A helical aspartate of the target, a Cd(II)/Pb(II)-responsive transcriptional regulator from Pseudomonadota, held the starting nanobody's CDR3 loop through salt bridges and backbone hydrogen bonds. All structures and outcomes here were computed, with no affinity measured.

Target: MRIGELSRSTGVDIETIRFYEKSGLLPPPARSENGYRDYAHAHLERLAFIRHCRALDMSLADVALLLDSLGTRDPEALVQVDVLVASQLGKVRARLKSMQALEAQLVALQKRCDADHDHHACGILEELVSAAHGEACACHPGATAASPGARPASADHADAAPRSR

Starting nanobody: QVQLVESGGGLVQAGGSLRLSCAASGSISSFYSVGWYRQAPGKQRELVAVIKSSGFKYYADSVEGRSTISSDNAKNTVYLQLSSLKPEDTAVYYCNALRLSRARAGKIYRYWGQGTQVTVSS

Backbone model:
Amino acid sequence: MRIGELSRSTGVDIETIRFYEKSGLLPPPARSENGYRDYAHAHLERLAFIRHCRALDMSLADVALLLDSLGTRDPEALVQVDVLVASQLGKVRARLKSMQALEAQLVALQKRCDADHDHHACGILEELVSAAHGEACACHPGATAASPGARPASADHADAAPRSR
Amino acid sequence: QVQLVESGGGLVQAGGSLRLSCAASGSISSFYSVGWYRQAPGKQRELVAVIKSSGFKYYADSVEGRSTISSDNAKNTVYLQLSSLKPEDTAVYYCNALRLSRARAGKIYRYWGQGTQVTVSS
């Protein structure tokens, strides 16, 4: 198949396919009599595997280890796959902990906003602008995310920076 | 062509400590990982510890809490510090390095040192 068909079949753009070939992750294709690249089904399978691993936030070096290990029965090489899996699991677990901490912060902010919504400007907007850059505050009528206009420290509620936490 | 030379082995009393060194003939920053395996007489070779170029460190359960792997890129050397040594730690310790092939897709080159003997007496 030609590179355009390979790109459509895998969802990987042509420049990325050529980069993988140049970098050695994808073996060079056969050439037709006209000199065009002729990719086999094996290239499609390998590219789909690479894409899947990259979607899991694996480095290209990690993907190279996995690709090498698919063709080996060497016990020491397979132990390195176990090391890779342990490394990736640690990254996923760290991200889960960060997401749980963010959830707790948002719950706390929501409780503060609910407690003050009748009397004060929304401090959620101020904290989001200072920390994450600007989403509209849904908890107070008329509040906007991009430029809250609220004071940073002197007001009652929600002018506290997340740093105090 | 990569050469790995282990050193720092020897005879040590139980409860003692050793630092093993693996000196590479080239830049260790170019490796995917460098690690230590060991083989006791009549046993299969087993993983001890690995350091990846990313800085991630992995320890086998048998040495967790008693070992520290580290690298010195300026000296092209990887170290394994072993403490609270037990007679069960007696083995030949081998340095192992992995390097990515630039010329062959998905190929990793694997290199082994000659090994250094560690003997822990009770």
């Amino acid at each position: 198949m030609r590179i355009g068909e390979l790109s459509r079949s895998t969802g990987v753009d042509i420049e990325t396919i050529r980069f993988y070939e140049k970098s050695g992750l994808l073996p060079p294709p056969a050439r037709s009599e006209n000199g065009y690249r002729d990719y086999a089904h094996a290239h499609l399978e390998r590219l789909a595997f690479i894409r899947h691993c990259r979607a899991l936030d694996m480095s290209l070096a990690d993907v190279a280890l996995l690709l090498d290990s698919l063709g080996t029965r060497d016990p020491e090489a397979l132990v390195q796959v176990d090391v890779l899996v342990a490394s990736q699991l640690g990254k996923v677990r760290a991200r889960l902990k960060s997401m749980q901490a963010l959830e707790a912060q948002l719950v706390a902010l929501q409780k503060r906003c609910d407690a003050d919504h009748d009397h004060h400007a929304c401090g959620i907007l101020e904290e989001l602008v200072s920390a994450a850059h600007g989403e509209a505050c849904a908890c107070h009528p008329g509040a906007t995310a991009a430029s809250p206009g609220a004071r940073p420290a002197s007001a009652d509620h929600a002018d506290a920076a997340p740093r105090s936490r | 062509q990569v050469q790995l030379v282990e050193s720092g082995g020897g005879l040590v009393q139980a409860g003692g400590s050793l630092r093993l060194s693996c000196a590479a003939s080239g830049s260790i920053s170019s490796f995917y990982s460098v690690g230590w395996y060991r083989q006791a007489p009549g046993k299969q070779r087993e993983l001890v510890a690995v350091i990846k170029s990313s800085g991630f460190k992995y320890y086998a359960d048998s040495v967790e809490g008693r070992s520290t792997i580290s690298s010195d890129n300026a000296k092209n050397t990887v170290y394994l510090q072993l403490s609270s040594l037990k007679p069960e730690d007696t083995a030949v310790y081998y340095c192992n390095a992995l390097r990515l092939s630039r010329a062959r897709a998905g190929k990793i080159y694997r290199y082994w040192g000659q090994g250094t003997q560690v003997t822990v007496s009770s």

That aspartate, D68, lay near the target's nonpolar A61, A64 and L65, while CDR2 covered target V83, A86 and S87. Numbering is sequential along each chain rather than by an antibody scheme. Each trial mutated the parent, the best nanobody so far.

## Trial 1

V50I and F56Y changed CDR2 residues resting on target V83 and on A86 and S87, respectively, while L98Q changed a CDR3 leucine against target Q80. With these mutations, the binder was predicted to bind far less avidly. No reliable pose emerged. Added bulk or polarity may have disturbed the packing, but no mutation could be singled out.

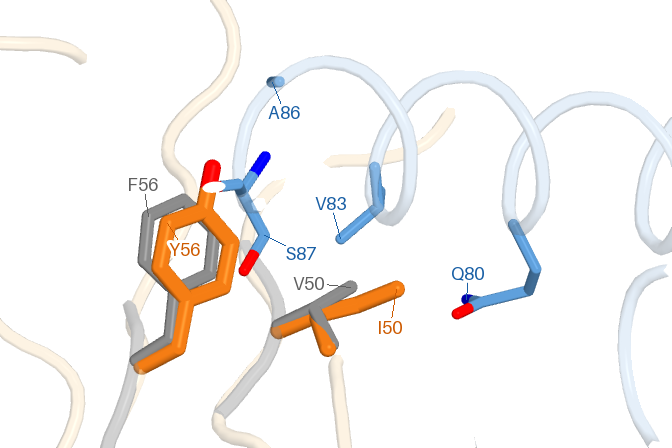
F56Y and V50I on the parent's pose near target V83, A86 and S87, with old side chains gray, new ones orange and target residues blue. In every panel, a dashed line is a polar contact in that particular model; a bond that most other predictions lack is treated as absent in the text.

## Trial 2

R102L, A105Y and G106K altered CDR3. R102 had grazed target S23, A105 had contacted target G24 through P27 and R46, and the G106 backbone had bonded to target G24 and D68. The variant roughly tied with the parent on predicted affinity and was not kept. L102 made a backbone hydrogen bond to target G24, Y105 lay against target L25 and P27, and K106 had no lasting contact. Gains and losses may have balanced.

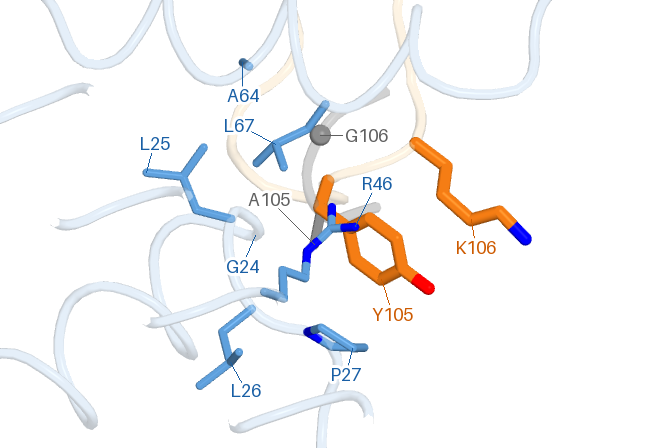
A105Y and G106K near target G24, L25, P27 and R46.

## Trial 3

S33E replaced a CDR1 serine that brushed target Q80, G106Y the glycine bonded to target G24 and D68, and R110W an arginine contacting target D68 and A77. Following these mutations, binding was expected to be far less tight. The complex could not be modelled confidently. Crowding by the aromatic rings, or extra negative charge near an acidic surface, may have contributed.

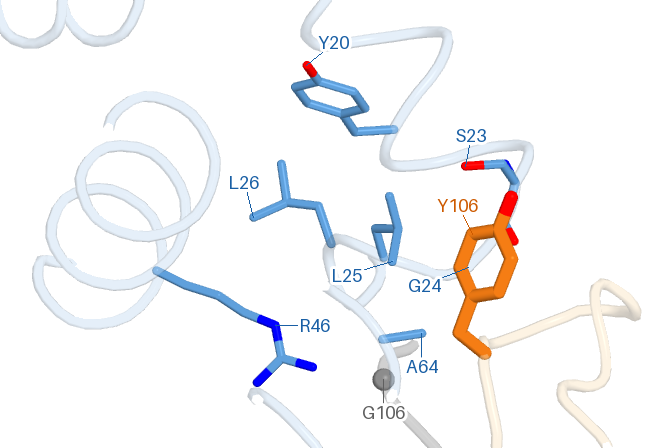
G106Y on the parent's pose near target S23, G24 and A64.

## Trial 4

S33Q lengthened the serine beside target Q80, and F56T removed the ring on target A86 and S87. The variant was predicted to bind much less tightly than the parent. It had no dependable pose. Threonine would cover less of the helix, and glutamine may have been too long for its space.

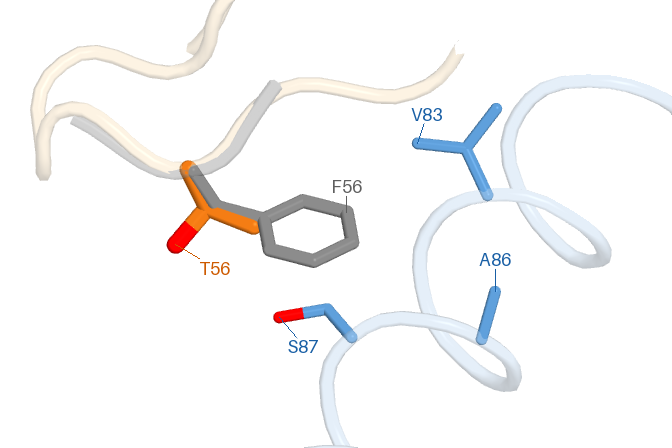
F56T on the parent's pose near target V83, A86 and S87.

## Trial 5

Y32K replaced a CDR1 tyrosine that lay across target A61, D62 and L65 and hydrogen-bonded to D62. R110V removed the arginine paired with target D68. Modelling suggested that these mutations greatly hindered recognition. No convincing pose was found, perhaps because aromatic packing and a salt bridge were sacrificed together.

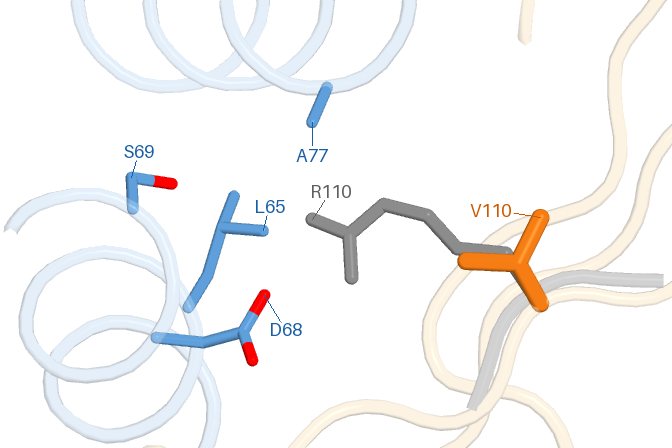
R110V on the parent's pose near target D68 and A77.

## Trial 6

I108F changed a CDR3 isoleucine that rested on target A64, L65 and D68, with a backbone hydrogen bond to D68. This mutation shifted predicted binding favorably, and the variant became the parent. F108 covered the same residues without that bond. Elsewhere, binder S33 bonded to target Q80, R45 paired with target E76, and K52 settled against target V83. The broader ring probably filled the nonpolar patch better.

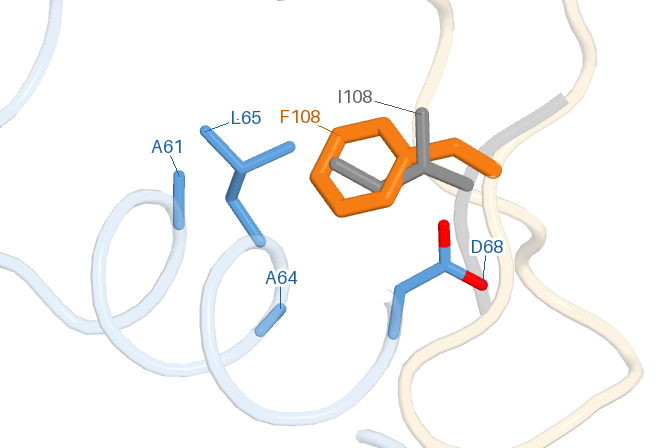
I108F beside target A64, L65 and D68.

## Trial 7

F108H exchanged the ring on target A64, L65 and D68 for an imidazole. With this mutation, the binder was predicted to bind far less avidly. No reliable pose remained. Because histidine is also flat and aromatic, the patch appeared to need hydrophobicity as well as shape.

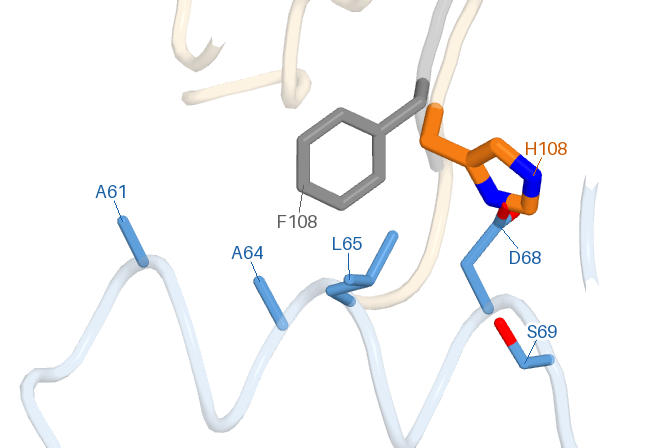
F108H on the parent's pose near target A64, L65 and D68.

## Trial 8

S33Y, Y58W and F108Y enlarged the serine bonded to target Q80, the CDR2 tyrosine on target V83 and A86, and the ring on target A64, L65 and D68. The variant lost heavily to the parent on predicted affinity. Its placement was uncertain, and any of the larger side chains could have crowded the interface.

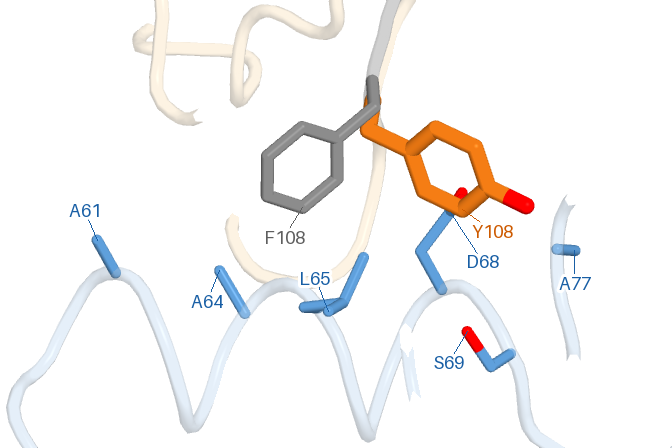
F108Y on the parent's pose near target A64, L65 and D68.

## Trial 9

Y32N, Y58R and F108L removed the rings lying over target D62, V83 and A64, respectively. Following these mutations, much weaker binding was expected. No confident complex resulted. Lost aromatic packing was a plausible cause, although the share of each position was unknown.

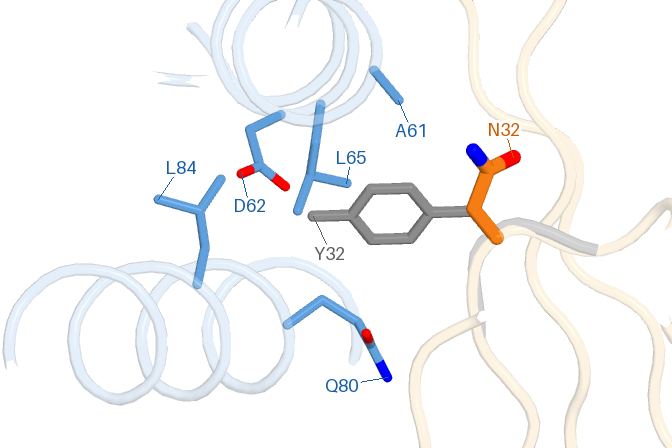
Y32N on the parent's pose near target A61, D62 and L65.

## Trial 10

V50I, K52S and F56N altered CDR2. V50 and K52 had touched target V83, K52 had also paired with target D62, and F56 had covered target A86 and S87. The variant was predicted to bind less tightly than the parent. I50 still met target V83, but S52 had no stable contact and N56 only skimmed target S87 and K91. Reduced coverage of this helix was the likeliest explanation.

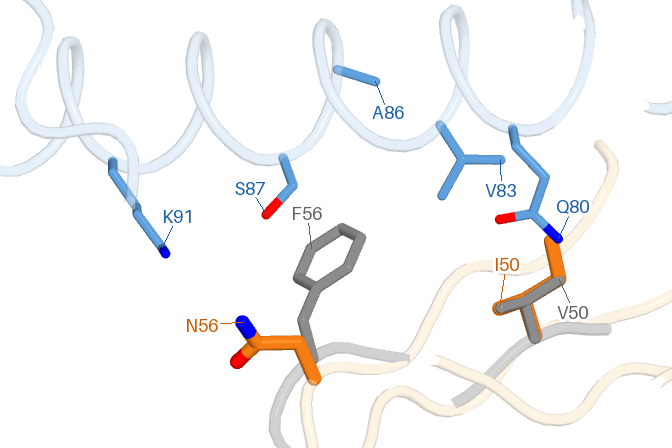
F56N and V50I near target V83, A86, S87 and K91.

## Trial 11

S33G and L98M changed residues contacting target Q80, and Y58S removed the ring on target V83 and A86. Modelling suggested that recognition was severely hindered. No trustworthy pose emerged. The smaller residues at 33 and 58 may have cost a hydrogen bond and nonpolar packing.

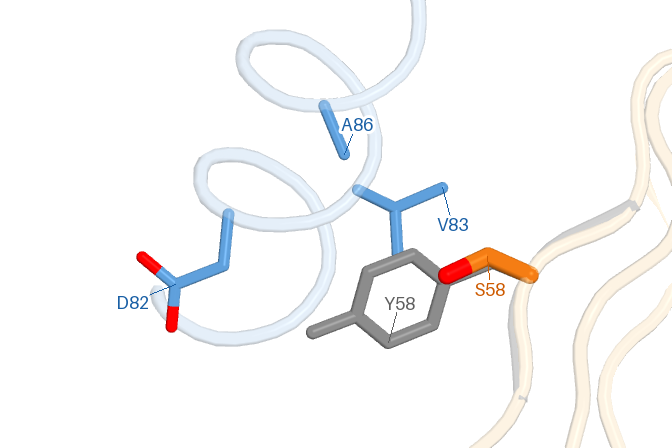
Y58S on the parent's pose near target D82, V83 and A86.

## Trial 12

S33T changed the serine bonded to target Q80, S54D a CDR2 serine without lasting contacts, and A105P an alanine now resting on target G24. Together they shifted predicted binding favorably, and all were carried forward. T33 kept the hydrogen bond and added packing on target Q80, D54 formed a salt bridge with target K91, and P105 lay against target S23. These gains, perhaps with a stiffer CDR3, apparently outweighed the lost links from binder Y37 to target Q80 and binder R110 to target D68.

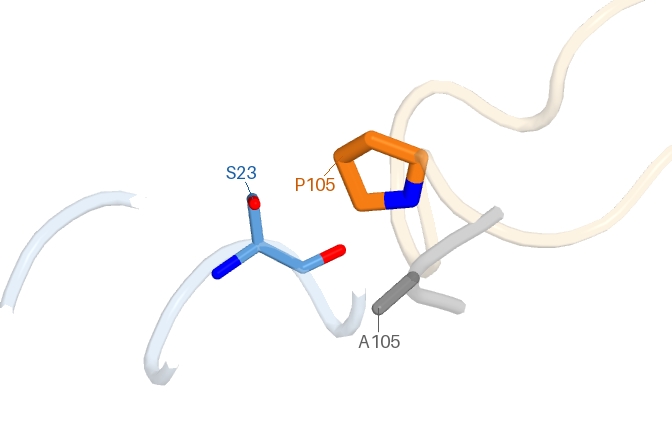
A105P beside target S23, with the parent laid onto the variant's pose.

## Trial 13

R102E and Y109D made two CDR3 residues acidic, neither of which had steadily touched the target. With these mutations, the binder was predicted to bind more avidly, and it became the parent. Neither new residue made a stable contact. Binder R110 gained a salt bridge with target E76, while F108 lost contact with target D68. The contacts did not clearly explain the improvement.

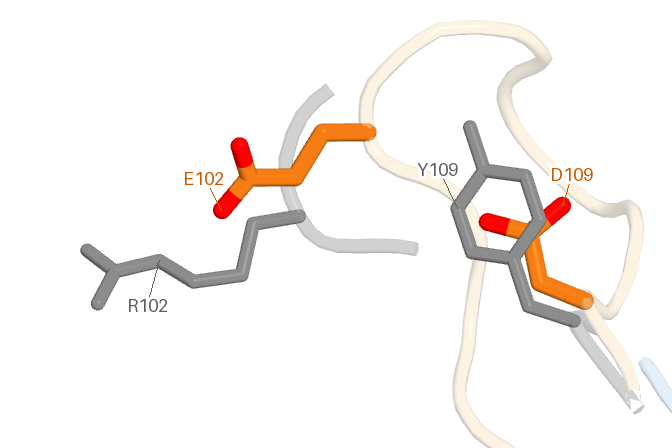
R102E and Y109D, with no target residue close enough to be drawn.

## Trial 14

K52T shortened the lysine that paired with target D62 and rested on target V83 and S87. The variant approximately tied on predicted affinity, so the parent was retained. T52 only grazed target V83, and binder Y58 gained contact with target D82. The salt bridge seemed dispensable, perhaps because exposed ion pairs yield little net energy.

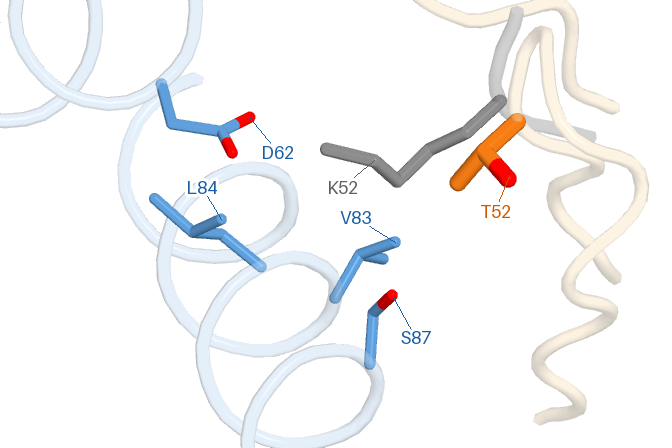
K52T near target D62, V83 and S87.

## Trial 15

T33R, P105G and F108Y replaced residues lying against target Q80, S23, and A64 and L65, respectively. Following these mutations, binding was expected to be far less tight. R33 still bonded to target Q80 but no longer packed there, and G105 hardly reached target S23 and G24. Y108 gained hydrogen bonds to target A61 and D68, while binder K52 and F56 lost contact with target V83. The new polar contacts apparently did not compensate for lost packing or a looser loop.

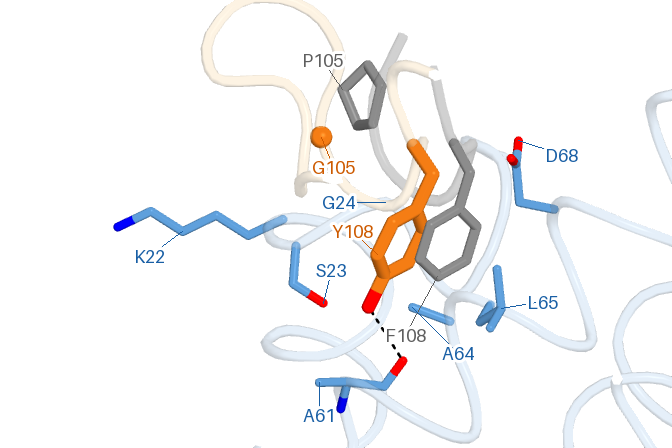
F108Y and P105G near target S23, G24, A61, A64, L65 and D68.

## Trial 16

K52N removed the lysine paired with target D62, R99Q changed a CDR3 arginine without steady contacts, and R110E reversed the charge paired with target D74 and E76. The variant was predicted to bind about as tightly as the parent and was not adopted. N52 hydrogen-bonded to target S87, while Q99 and E110 made no lasting contact. The lost salt bridges therefore appeared inessential in this background.

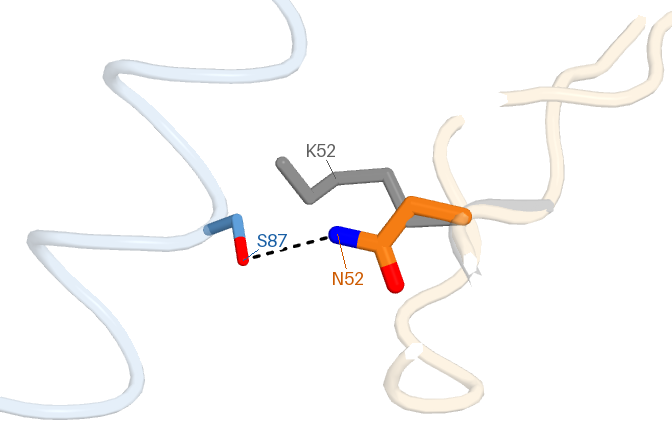
K52N beside target S87, with the parent laid onto the variant's pose.

## Trial 17

Y32S and Y58P removed the tyrosines on target A61, D62 and L65 and on target V83 and A86, while R110T replaced the arginine paired with target D74 and E76. Modelling suggested that these mutations greatly hindered recognition. No reliable pose was obtained. Since R110 had been replaceable in trial 16, the lost rings, or backbone strain from proline, were likelier causes.

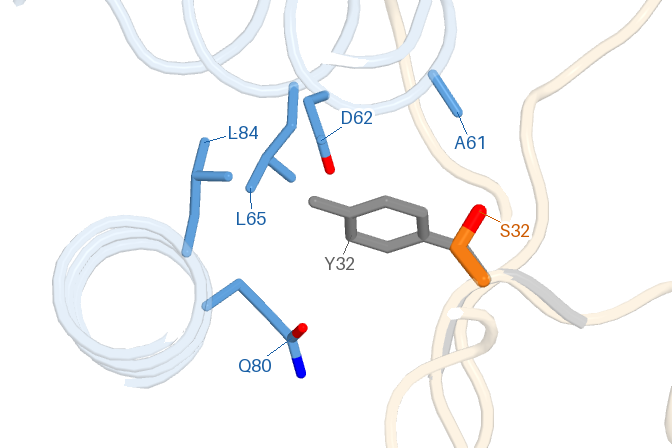
Y32S on the parent's pose near target A61, D62 and L65.

## Final design and target preferences

The best design came from trial 13 and carried S33T, S54D, R102E, A105P, I108F and Y109D. Its interface was modelled confidently, and its predicted binding was far better than that of the starting nanobody.

Final nanobody: QVQLVESGGGLVQAGGSLRLSCAASGSISSFYTVGWYRQAPGKQRELVAVIKSDGFKYYADSVEGRSTISSDNAKNTVYLQLSSLKPEDTAVYYCNALRLSEARPGKFDRYWGQGTQVTVSS

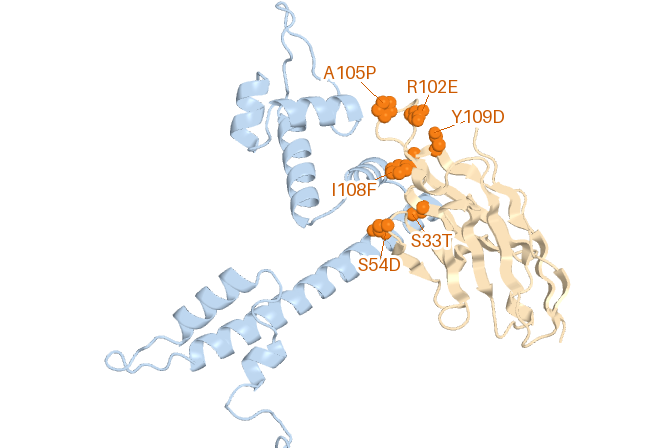
The final complex, with the target pale blue, the binder pale orange and side chains differing from the start as orange spheres.

The predictions favored aromatic coverage of two target patches: binder F108 and Y32 over A61, A64 and L65, and binder F56 and Y58 over V83 and A86. Only position 108 was tested alone among these, where phenylalanine surpassed isoleucine and histidine fared far worse. Every variant altering 32, 56 or 58 scored lower in predicted binding, but always alongside other mutations.

The favored combinations also included a small hydroxyl-bearing residue at 33 for target Q80, aspartate at 54 for target K91, proline at 105 against target S23, and acidic residues at 102 and 109, whose role remained unexplained. The salt bridges of binder K52 and R110 appeared optional. The predictions argued against polar rings at 108, large side chains at 33, and giving up aromatic packing on either patch.